# Mutating a minibinder against the G39P N-terminal domain

The target is the replicative helicase inhibitor G39P N-terminal domain-containing protein from Bacillaceae.

Target sequence: MTLEQVEQILNTINAAYARFEVTDERMVLWTELLQDMDYEKVNYRLKQHIKNNKFPPSIAEISVYEAPKNEHLEKVKQWEREGAERIEREKNRPKPPNPFA

Starting binder sequence: MSKKERKKLAKELIKKIDYLKSETDDKEFKRSLRINREFLEAVLEGKDKKQSKLIKRILKAVYKRSKKKYANESKEYKIYFKLLELVIN

Computed backbone of the complex, before any changes:
């Protein structure tokens, strides 16, 4: 999810709920957590929450983990099996040149 | 800072971000690096000044929290945050 999409999520909540305060601490936490999530799925859950609830959501109520469906889940399981072997090889993989020199 | 100097610094910072992401296992730090990388890409495209007040507030808040938590872990982290401060407004 992009920063612009995070902004749209926060603006939607703020428009729907008069008592939703966007503090700096909330903005940092929500941005850091939402960036790993699928915007369309989070936005859908948010709109369902607004239809059925008079209080602003917690981040857990709109969160979507492991975004894709069964197809992605099977890829994640395969990557976990292969990733253990790749992690051992990638420990020796050349890194980007150090730009701090 | 001139527009050309700002873009040159943004390019340098993106390279530093890519290196730092390869070095750390800290997921929270990686998330902050990704957010800042997105901002720096917008600087390169000349789109950063059109960003909303809310996005600018998010970027400053992320910077302040991540600097407080990470800047003292190494000289490279201090340099990164010092340079990033010059571009974030």
């Amino acid at each position: 999810m992009t920063l612009e999409q995070v902004e749209q999520i926060l603006n939607t909540i703020n428009a729907a709920y008069a008592r939703f305060e966007v503090t700096d601490e909330r903005m940092v936490l929500w941005t850091e957590l939402l960036q790993d999530m699928d915007y369309e799925k989070v936005n859908y859950r948010l709109k369902q929450h607004i239809k059925n609830n008079k209080f602003p959501p917690s981040i857990a109520e709109i969160s979507v983990y492991e975004a894709p469906k069964n197809e992605h889940l099977e890829k994640v399981k395969q990557w976990e099996r292969e990733g253990a072997e790749r992690i051992e090889r990638e420990k020796n993989r050349p890194k980007p040149p150090n730009p701090f020199a | 800072m001139s527009k050309k100097e700002r873009k040159k610094l943004a390019k340098e910072l993106i390279k530093k971000i890519d290196y730092l992401k390869s070095e750390t296992d800290d997921k929270e730090f990686k998330r902050s690096l990704r957010i800042n990388r997105e901002f720096l890409e917008a600087v390169l495209e000349g789109k950063d000044k059109k960003q909303s007040k809310l996005i600018k507030r998010i970027l400053k808040a992320v910077y302040k929290r991540s600097k407080k938590k990470y800047a003292n872990e190494s000289k490279e982290y201090k340099i990164y945050f010092k340079l990033l401060e010059l571009v974030i407004n």

All structures and binding outcomes here are computed predictions, not measurements.

## 1. L20F/R31I/R34M

The binder's Leu20 rests on target Phe100, while its Arg31 and Arg34 both contact target Gln35 and form salt bridges with Asp36. With all three replaced, predicted affinity falls. Both bridges vanish, and Phe20 finds no stable partner. Either loss could be responsible.

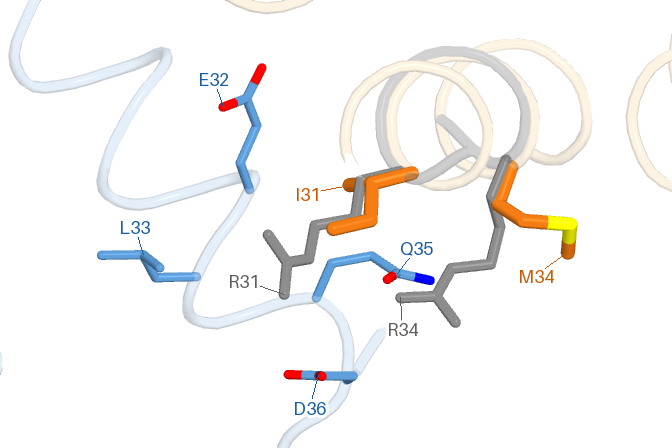
R31I and R34M near target Glu32, Gln35 and Asp36, with old side chains gray, new ones orange and target residues blue. In every panel, a dashed line is a polar contact in that particular model; some don't hold up in repeat predictions, and the text doesn't count them.

## 2. K16F/E76W

Binder Lys16 hydrogen-bonds to the backbone of target Pro99, and binder Glu76 to target Asn98. The mutant is a poorer predicted binder. Both new rings reach target Phe100, but the hydrogen bonds disappear, and binder Tyr19 and Leu20 lose hold of Phe100. The added bulk may displace the target's tail.

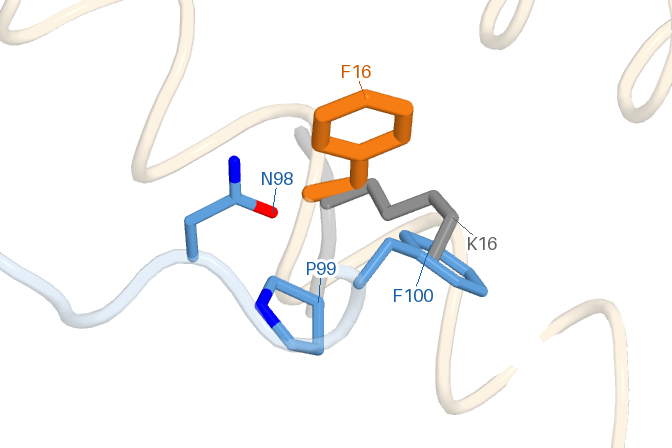
K16F beside target Asn98, Pro99 and Phe100.

## 3. K16M/R57K/I58A

Besides the bond from Lys16, this tests binder Arg57, which engages target Asp24 and the Val22 backbone, and Ile58, which lies against target Met27 and Thr31. By the model, binding becomes less likely. Lys57 keeps the Asp24 salt bridge, but both backbone hydrogen bonds go, and Ala58 only grazes the target, probably leaving a gap.

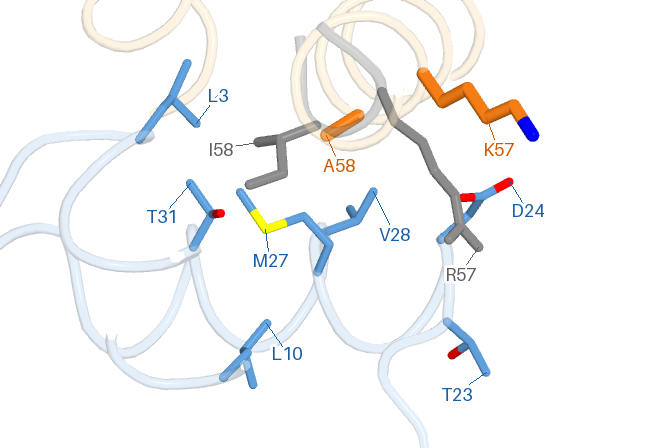
R57K and I58A with target Asp24, Met27, Val28 and Thr31.

## 4. R57M

Now binder Arg57 changes alone. It bonds to the target's Val22 backbone, pairs with Asp24 and leans on Met27. Predicted affinity drops. Methionine retains only the Met27 contact, suggesting that arginine's charged, hydrogen-bonding tip matters here.

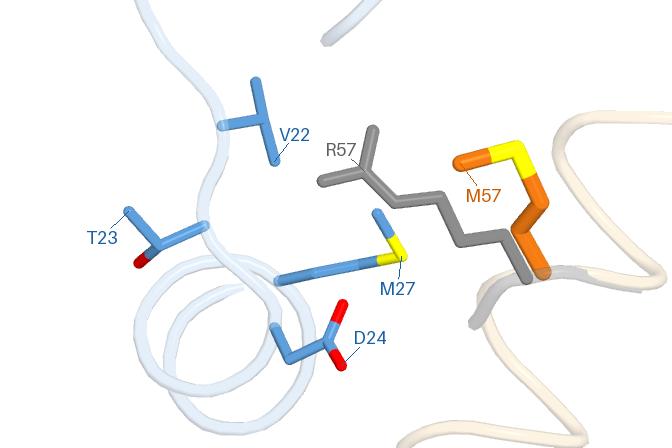
R57M near target Val22, Asp24 and Met27.

## 5. R31K/E38V/E76L

In the binder, Arg31 pairs with target Asp36, Glu38 bonds to the backbone of target Leu3, and Glu76 bonds to target Asn98. The result is a poorer predicted binder. Lys31 preserves the salt bridge, but Val38 and Leu76 offer only nonpolar contact, and binder Arg34 lets go of target Gln35. The missing hydrogen bonds are a plausible cause.

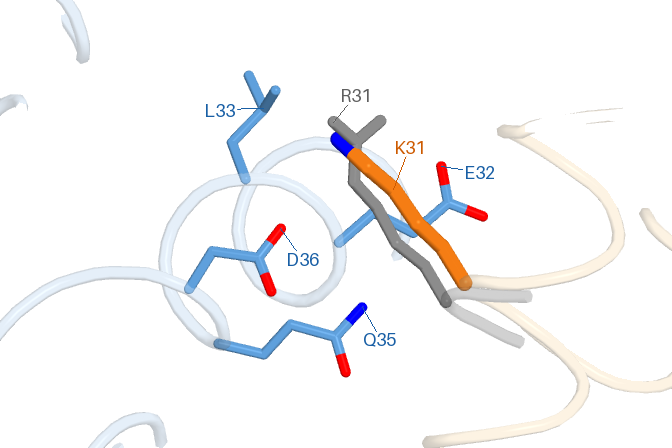
R31K with target Glu32, Gln35 and Asp36.

## 6. E23A/I55R/A61M

Binder Glu23 forms a salt bridge with target Lys95, Ile55 sits against target Glu4 and Glu7, and Ala61 meets target Asp24. This mutant is far less likely to bind, by the model, which cannot place it reliably. Arginine might seem suited to the glutamates, but it may fit poorly where a compact hydrophobic residue sat. The three effects cannot be separated.

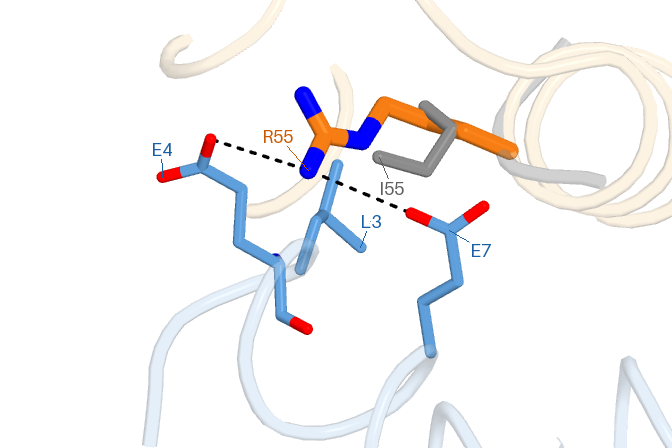
I55R and target Leu3, Glu4 and Glu7.

## 7. R31A

Binder Arg31 touches target Glu32 and Gln35 and pairs with Asp36. When it is trimmed to alanine, predicted affinity rises, and R31A enters the parent sequence. Ala31 keeps only the Glu32 contact, so the contacts do not explain the gain. Perhaps a small, helix-favoring residue settles here more easily than a long, flexible one.

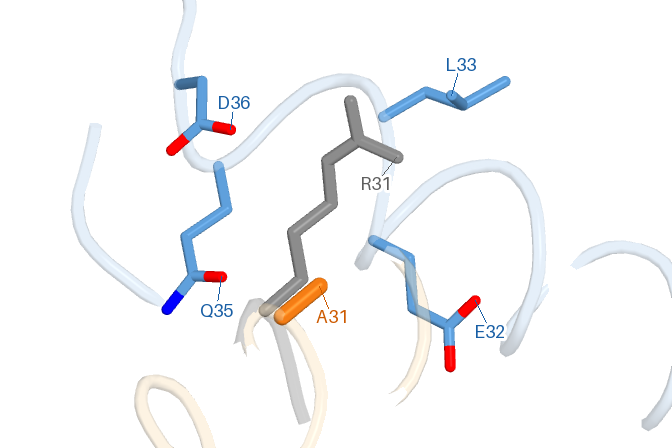
R31A facing target Glu32, Gln35 and Asp36.

## 8. E38H

Binder Glu38 touches target Thr2 and Leu3 and hydrogen-bonds to the Leu3 backbone. Histidine makes for a poorer predicted binder. It loses these contacts and merely brushes target Gln35. The bond near the start of the target's first helix appears worth keeping.

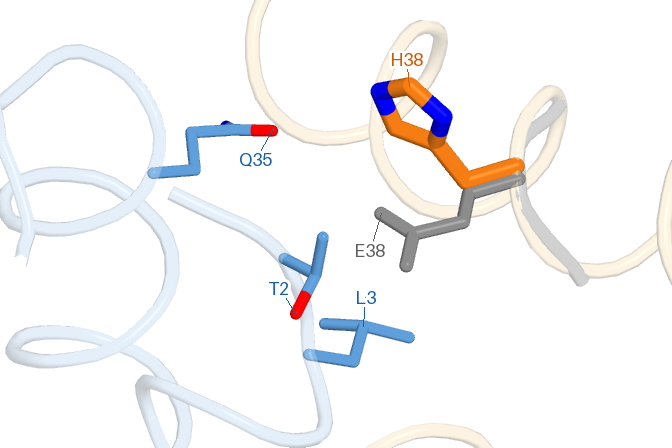
E38H with target Thr2, Leu3 and Gln35.

## 9. R34H/I35M

Binder Arg34 pairs with target Asp36, and Ile35 nestles among target Leu3, Thr31, Glu32 and Gln35. Predicted affinity falls. His34 trades the salt bridge for contact with Gln35, while Met35 keeps only Leu3 and Thr31. Either side chain may fit less well, but neither is tested alone.

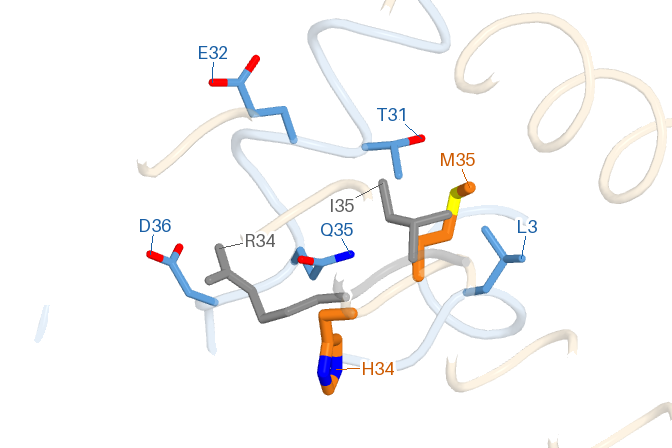
R34H and I35M among target Leu3, Thr31, Glu32, Gln35 and Asp36.

## 10. L20W/I35N

Two hydrophobic binder residues change: Leu20, against target Phe100, and Ile35, against the patch around target Leu3. The model rates binding as less likely. Asn35 gains a hydrogen bond to target Gln35 but abandons that packing. Trp20 makes no lasting contact, and binder Lys16 loses target Pro99 and Phe100. As with phenylalanine, a ring at 20 may be too bulky.

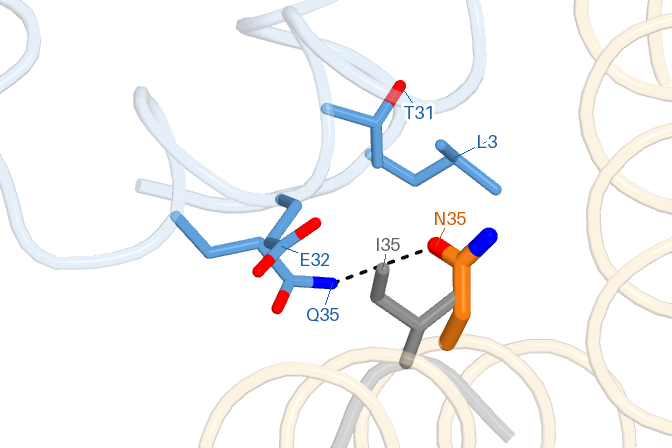
I35N near target Leu3, Thr31, Glu32 and Gln35.

## 11. A31T/E38V/E76Y

Binder Ala31 touches target Glu32, while Glu38 and Glu76 bond to target Leu3 and Asn98, respectively. Predicted affinity falls steeply, and no dependable complex emerges. Mutant 5 still docked with E38V, so threonine's branching at 31, tyrosine's bulk at 76, or the combination may explain the larger loss.

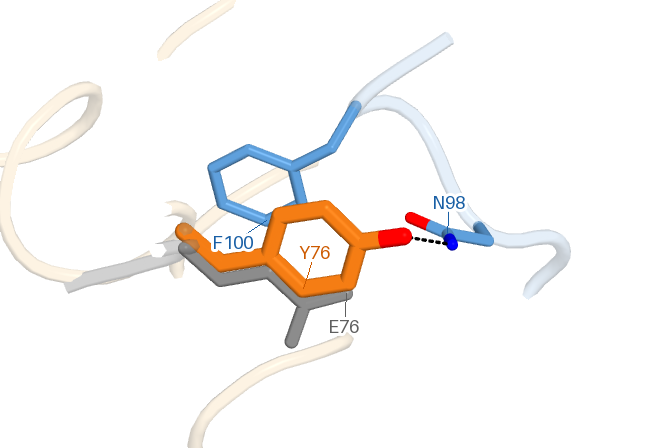
E76Y and target Asn98 and Phe100.

## 12. E23A/I35V/A61M

Binder Glu23 pairs with target Lys95, Ile35 covers the target's Leu3 patch, and Ala61 touches target Asp24. The mutant is a poorer predicted binder. The Lys95 bridge is gone and Val35 makes only glancing contacts, although Met61 reaches target Val28. Since E23A and A61M still allow docking here, I55R becomes the leading suspect in mutant 6, though the backgrounds differ.

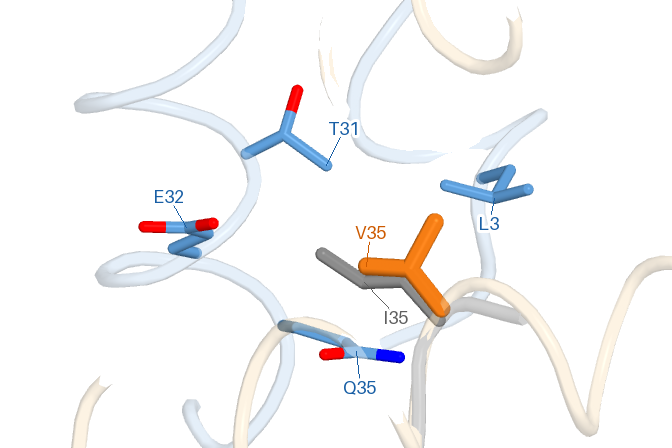
I35V with target Leu3, Thr31, Glu32 and Gln35.

## 13. I79R

Binder Ile79, in the fourth helix, lies against target Phe100. Predicted affinity holds about steady, and the parent sequence keeps isoleucine. Arg79 also touches the ring, so this position seems to tolerate quite different chemistry.

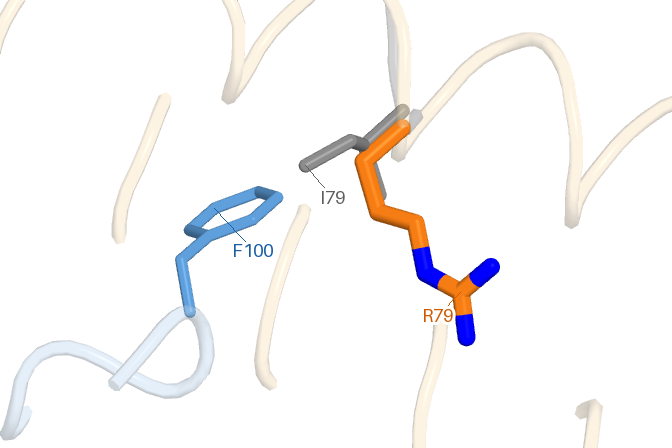
I79R beside target Phe100.

## 14. L54F/I58Q/V62I

Along the binder's third helix, Leu54 meets target Glu7, Ile58 meets Met27 and Thr31, and Val62 meets Val28. Binding is less likely, by the model, despite broader contact. Phe54 adds target Leu10, Val22 and Met27, Ile62 adds Thr31, and Gln58 hydrogen-bonds to Thr31. Burying a polar amide, or crowding the surface, may outweigh those additions.

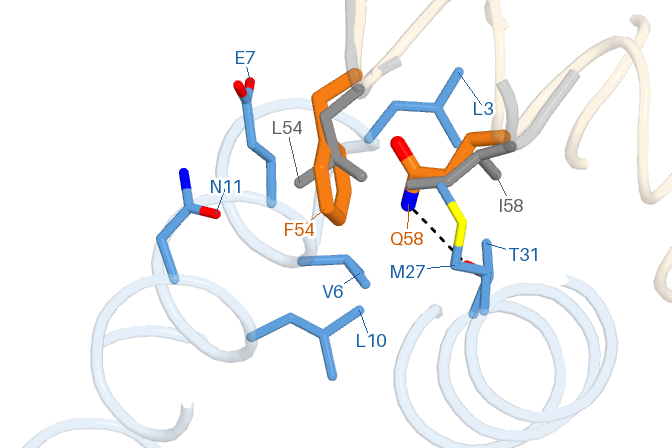
L54F and I58Q with target Glu7, Leu10, Met27 and Thr31.

## 15. I35V/E76D

Binder Ile35 contacts target Leu3, Thr31, Glu32 and Gln35, while Glu76 contacts target Asn98 and Phe100. Shortening both yields a better predicted binder, which becomes the parent sequence. Val35 keeps only Leu3, and Asp76 only Phe100. However, binder Glu28 now touches target Glu32, and binder Ala31 and Arg34 gain contacts with target Gln35, so the second helix may sit more snugly. Neither mutation can be credited alone, and I35V also appeared in the poorer mutant 12.

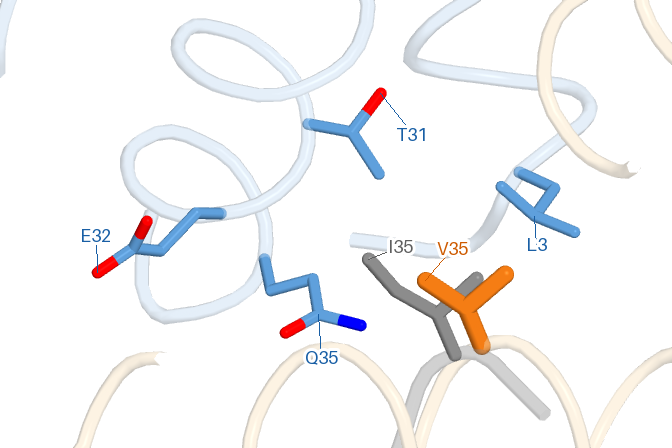
I35V alongside target Leu3, Thr31, Glu32 and Gln35.

## 16. R34Q/L59I/R65A

Binder Arg34 bonds to target Gln35 and Asp36, Leu59 touches target Leu3, and Arg65 lies on target Val28. Predicted affinity rises, and all three mutations join the parent sequence. Gln34 still touches Gln35, Ile59 touches Leu3, and Ala65 touches Val28, but the Asp36 salt bridge is lost. No new contact explains the gain. Shedding flexible arginines may help, as it seemed to at 31.

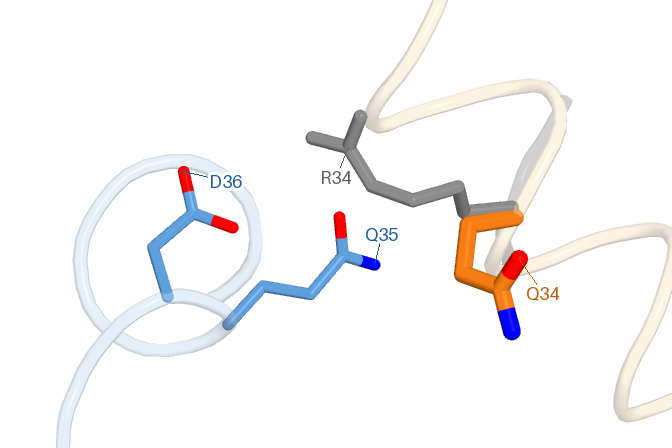
R34Q near target Gln35 and Asp36.

## 17. K27E/E38K/I79L

Binder Lys27 has no regular target partner, Glu38 bonds to the backbone of target Leu3, and Ile79 touches target Phe100. The mutant is about as likely to bind, by the model, so the parent sequence stays. Glu27 remains unengaged, and Lys38 bonds to the backbones of target Met1 and Gln35. Leu79 only skims Phe100, and binder Ile55 and Ile58 lose target Leu3. Gains and losses may cancel.

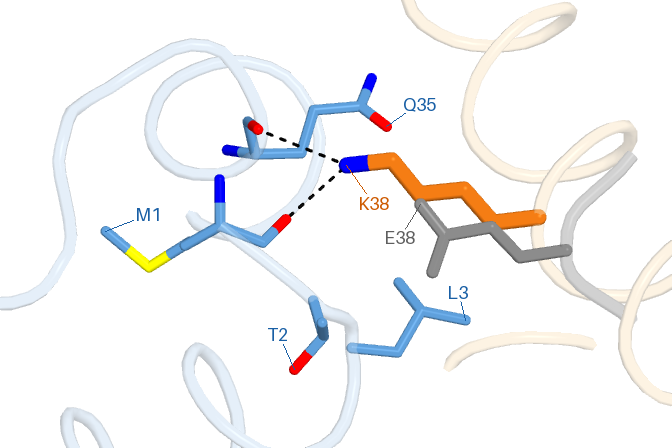
E38K with target Met1, Thr2, Leu3 and Gln35.

## 18. I58S/A65L

Binder Ile58 fits against target Leu3, Met27 and Thr31, and Ala65 against target Val28. This is a far poorer predicted binder, with no trustworthy docked structure. Serine probably leaves a hydrophobic patch unfilled, consistent with the setbacks involving alanine and glutamine at 58, though Leu65 could contribute.

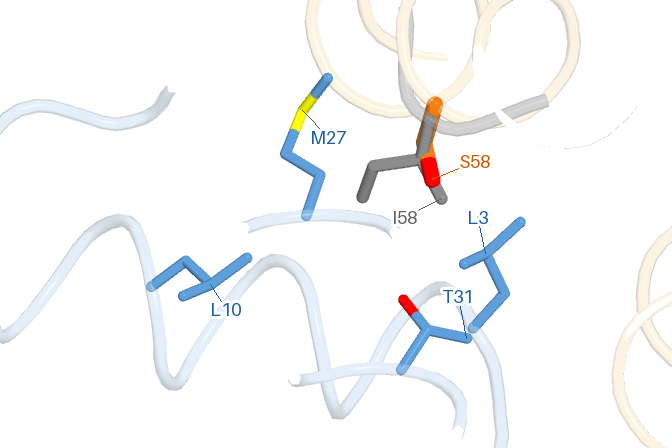
I58S and target Leu3, Leu10, Met27 and Thr31.

## The resulting design

The best design is mutant 16, carrying R31A/R34Q/I35V/L59I/R65A/E76D. It is a far better predicted binder than the starting sequence, and its interface is modelled with confidence.

Final binder sequence: MSKKERKKLAKELIKKIDYLKSETDDKEFKASLQVNREFLEAVLEGKDKKQSKLIKRIIKAVYKASKKKYANESKDYKIYFKLLELVIN

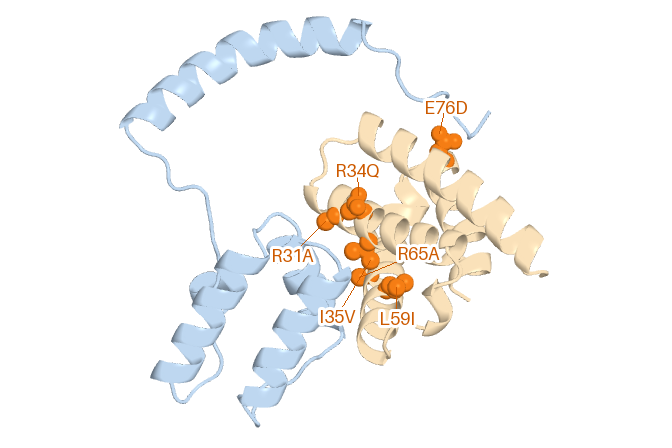
The final complex, with the target pale blue, the binder pale orange and side chains that differ from the start as orange spheres.

## What this target wants

The predictions favor compact hydrophobic side chains on the binder's third helix. Ile55, Ile58 and Ile59 gather around target Leu3, with Ile58 also covering Met27 and Thr31, while Val62 and Ala65 meet target Val28. Every mutant with a small or polar residue at 58 fared worse, though all carried other mutations.

The clearest polar preferences are for Arg57, which engages target Asp24 and the Val22 backbone, and for a residue at 38 that can hydrogen-bond to the target backbone. Glutamate serves there, and lysine may too. The design also retains bonds from Ser52 to target Glu7 and from Glu23 to target Lys95, neither tested in isolation.

Around target Pro99 and Phe100, the model favors keeping binder Lys16, Tyr19 and Leu20, supported by Asp76 and the untested Tyr80, with some freedom at 79. Mutants with aromatic rings at 16, 20 or 76 all did worse, again in combinations.

Facing target Glu32 and Gln35, the predictions favor alanine at 31 and, alongside their companion mutations, glutamine at 34 and valine at 35. Salt bridges to target Asp36 appear dispensable. Avoid adding bulk simply to make more contacts, since every accepted mutation kept its side chain the same size or made it smaller.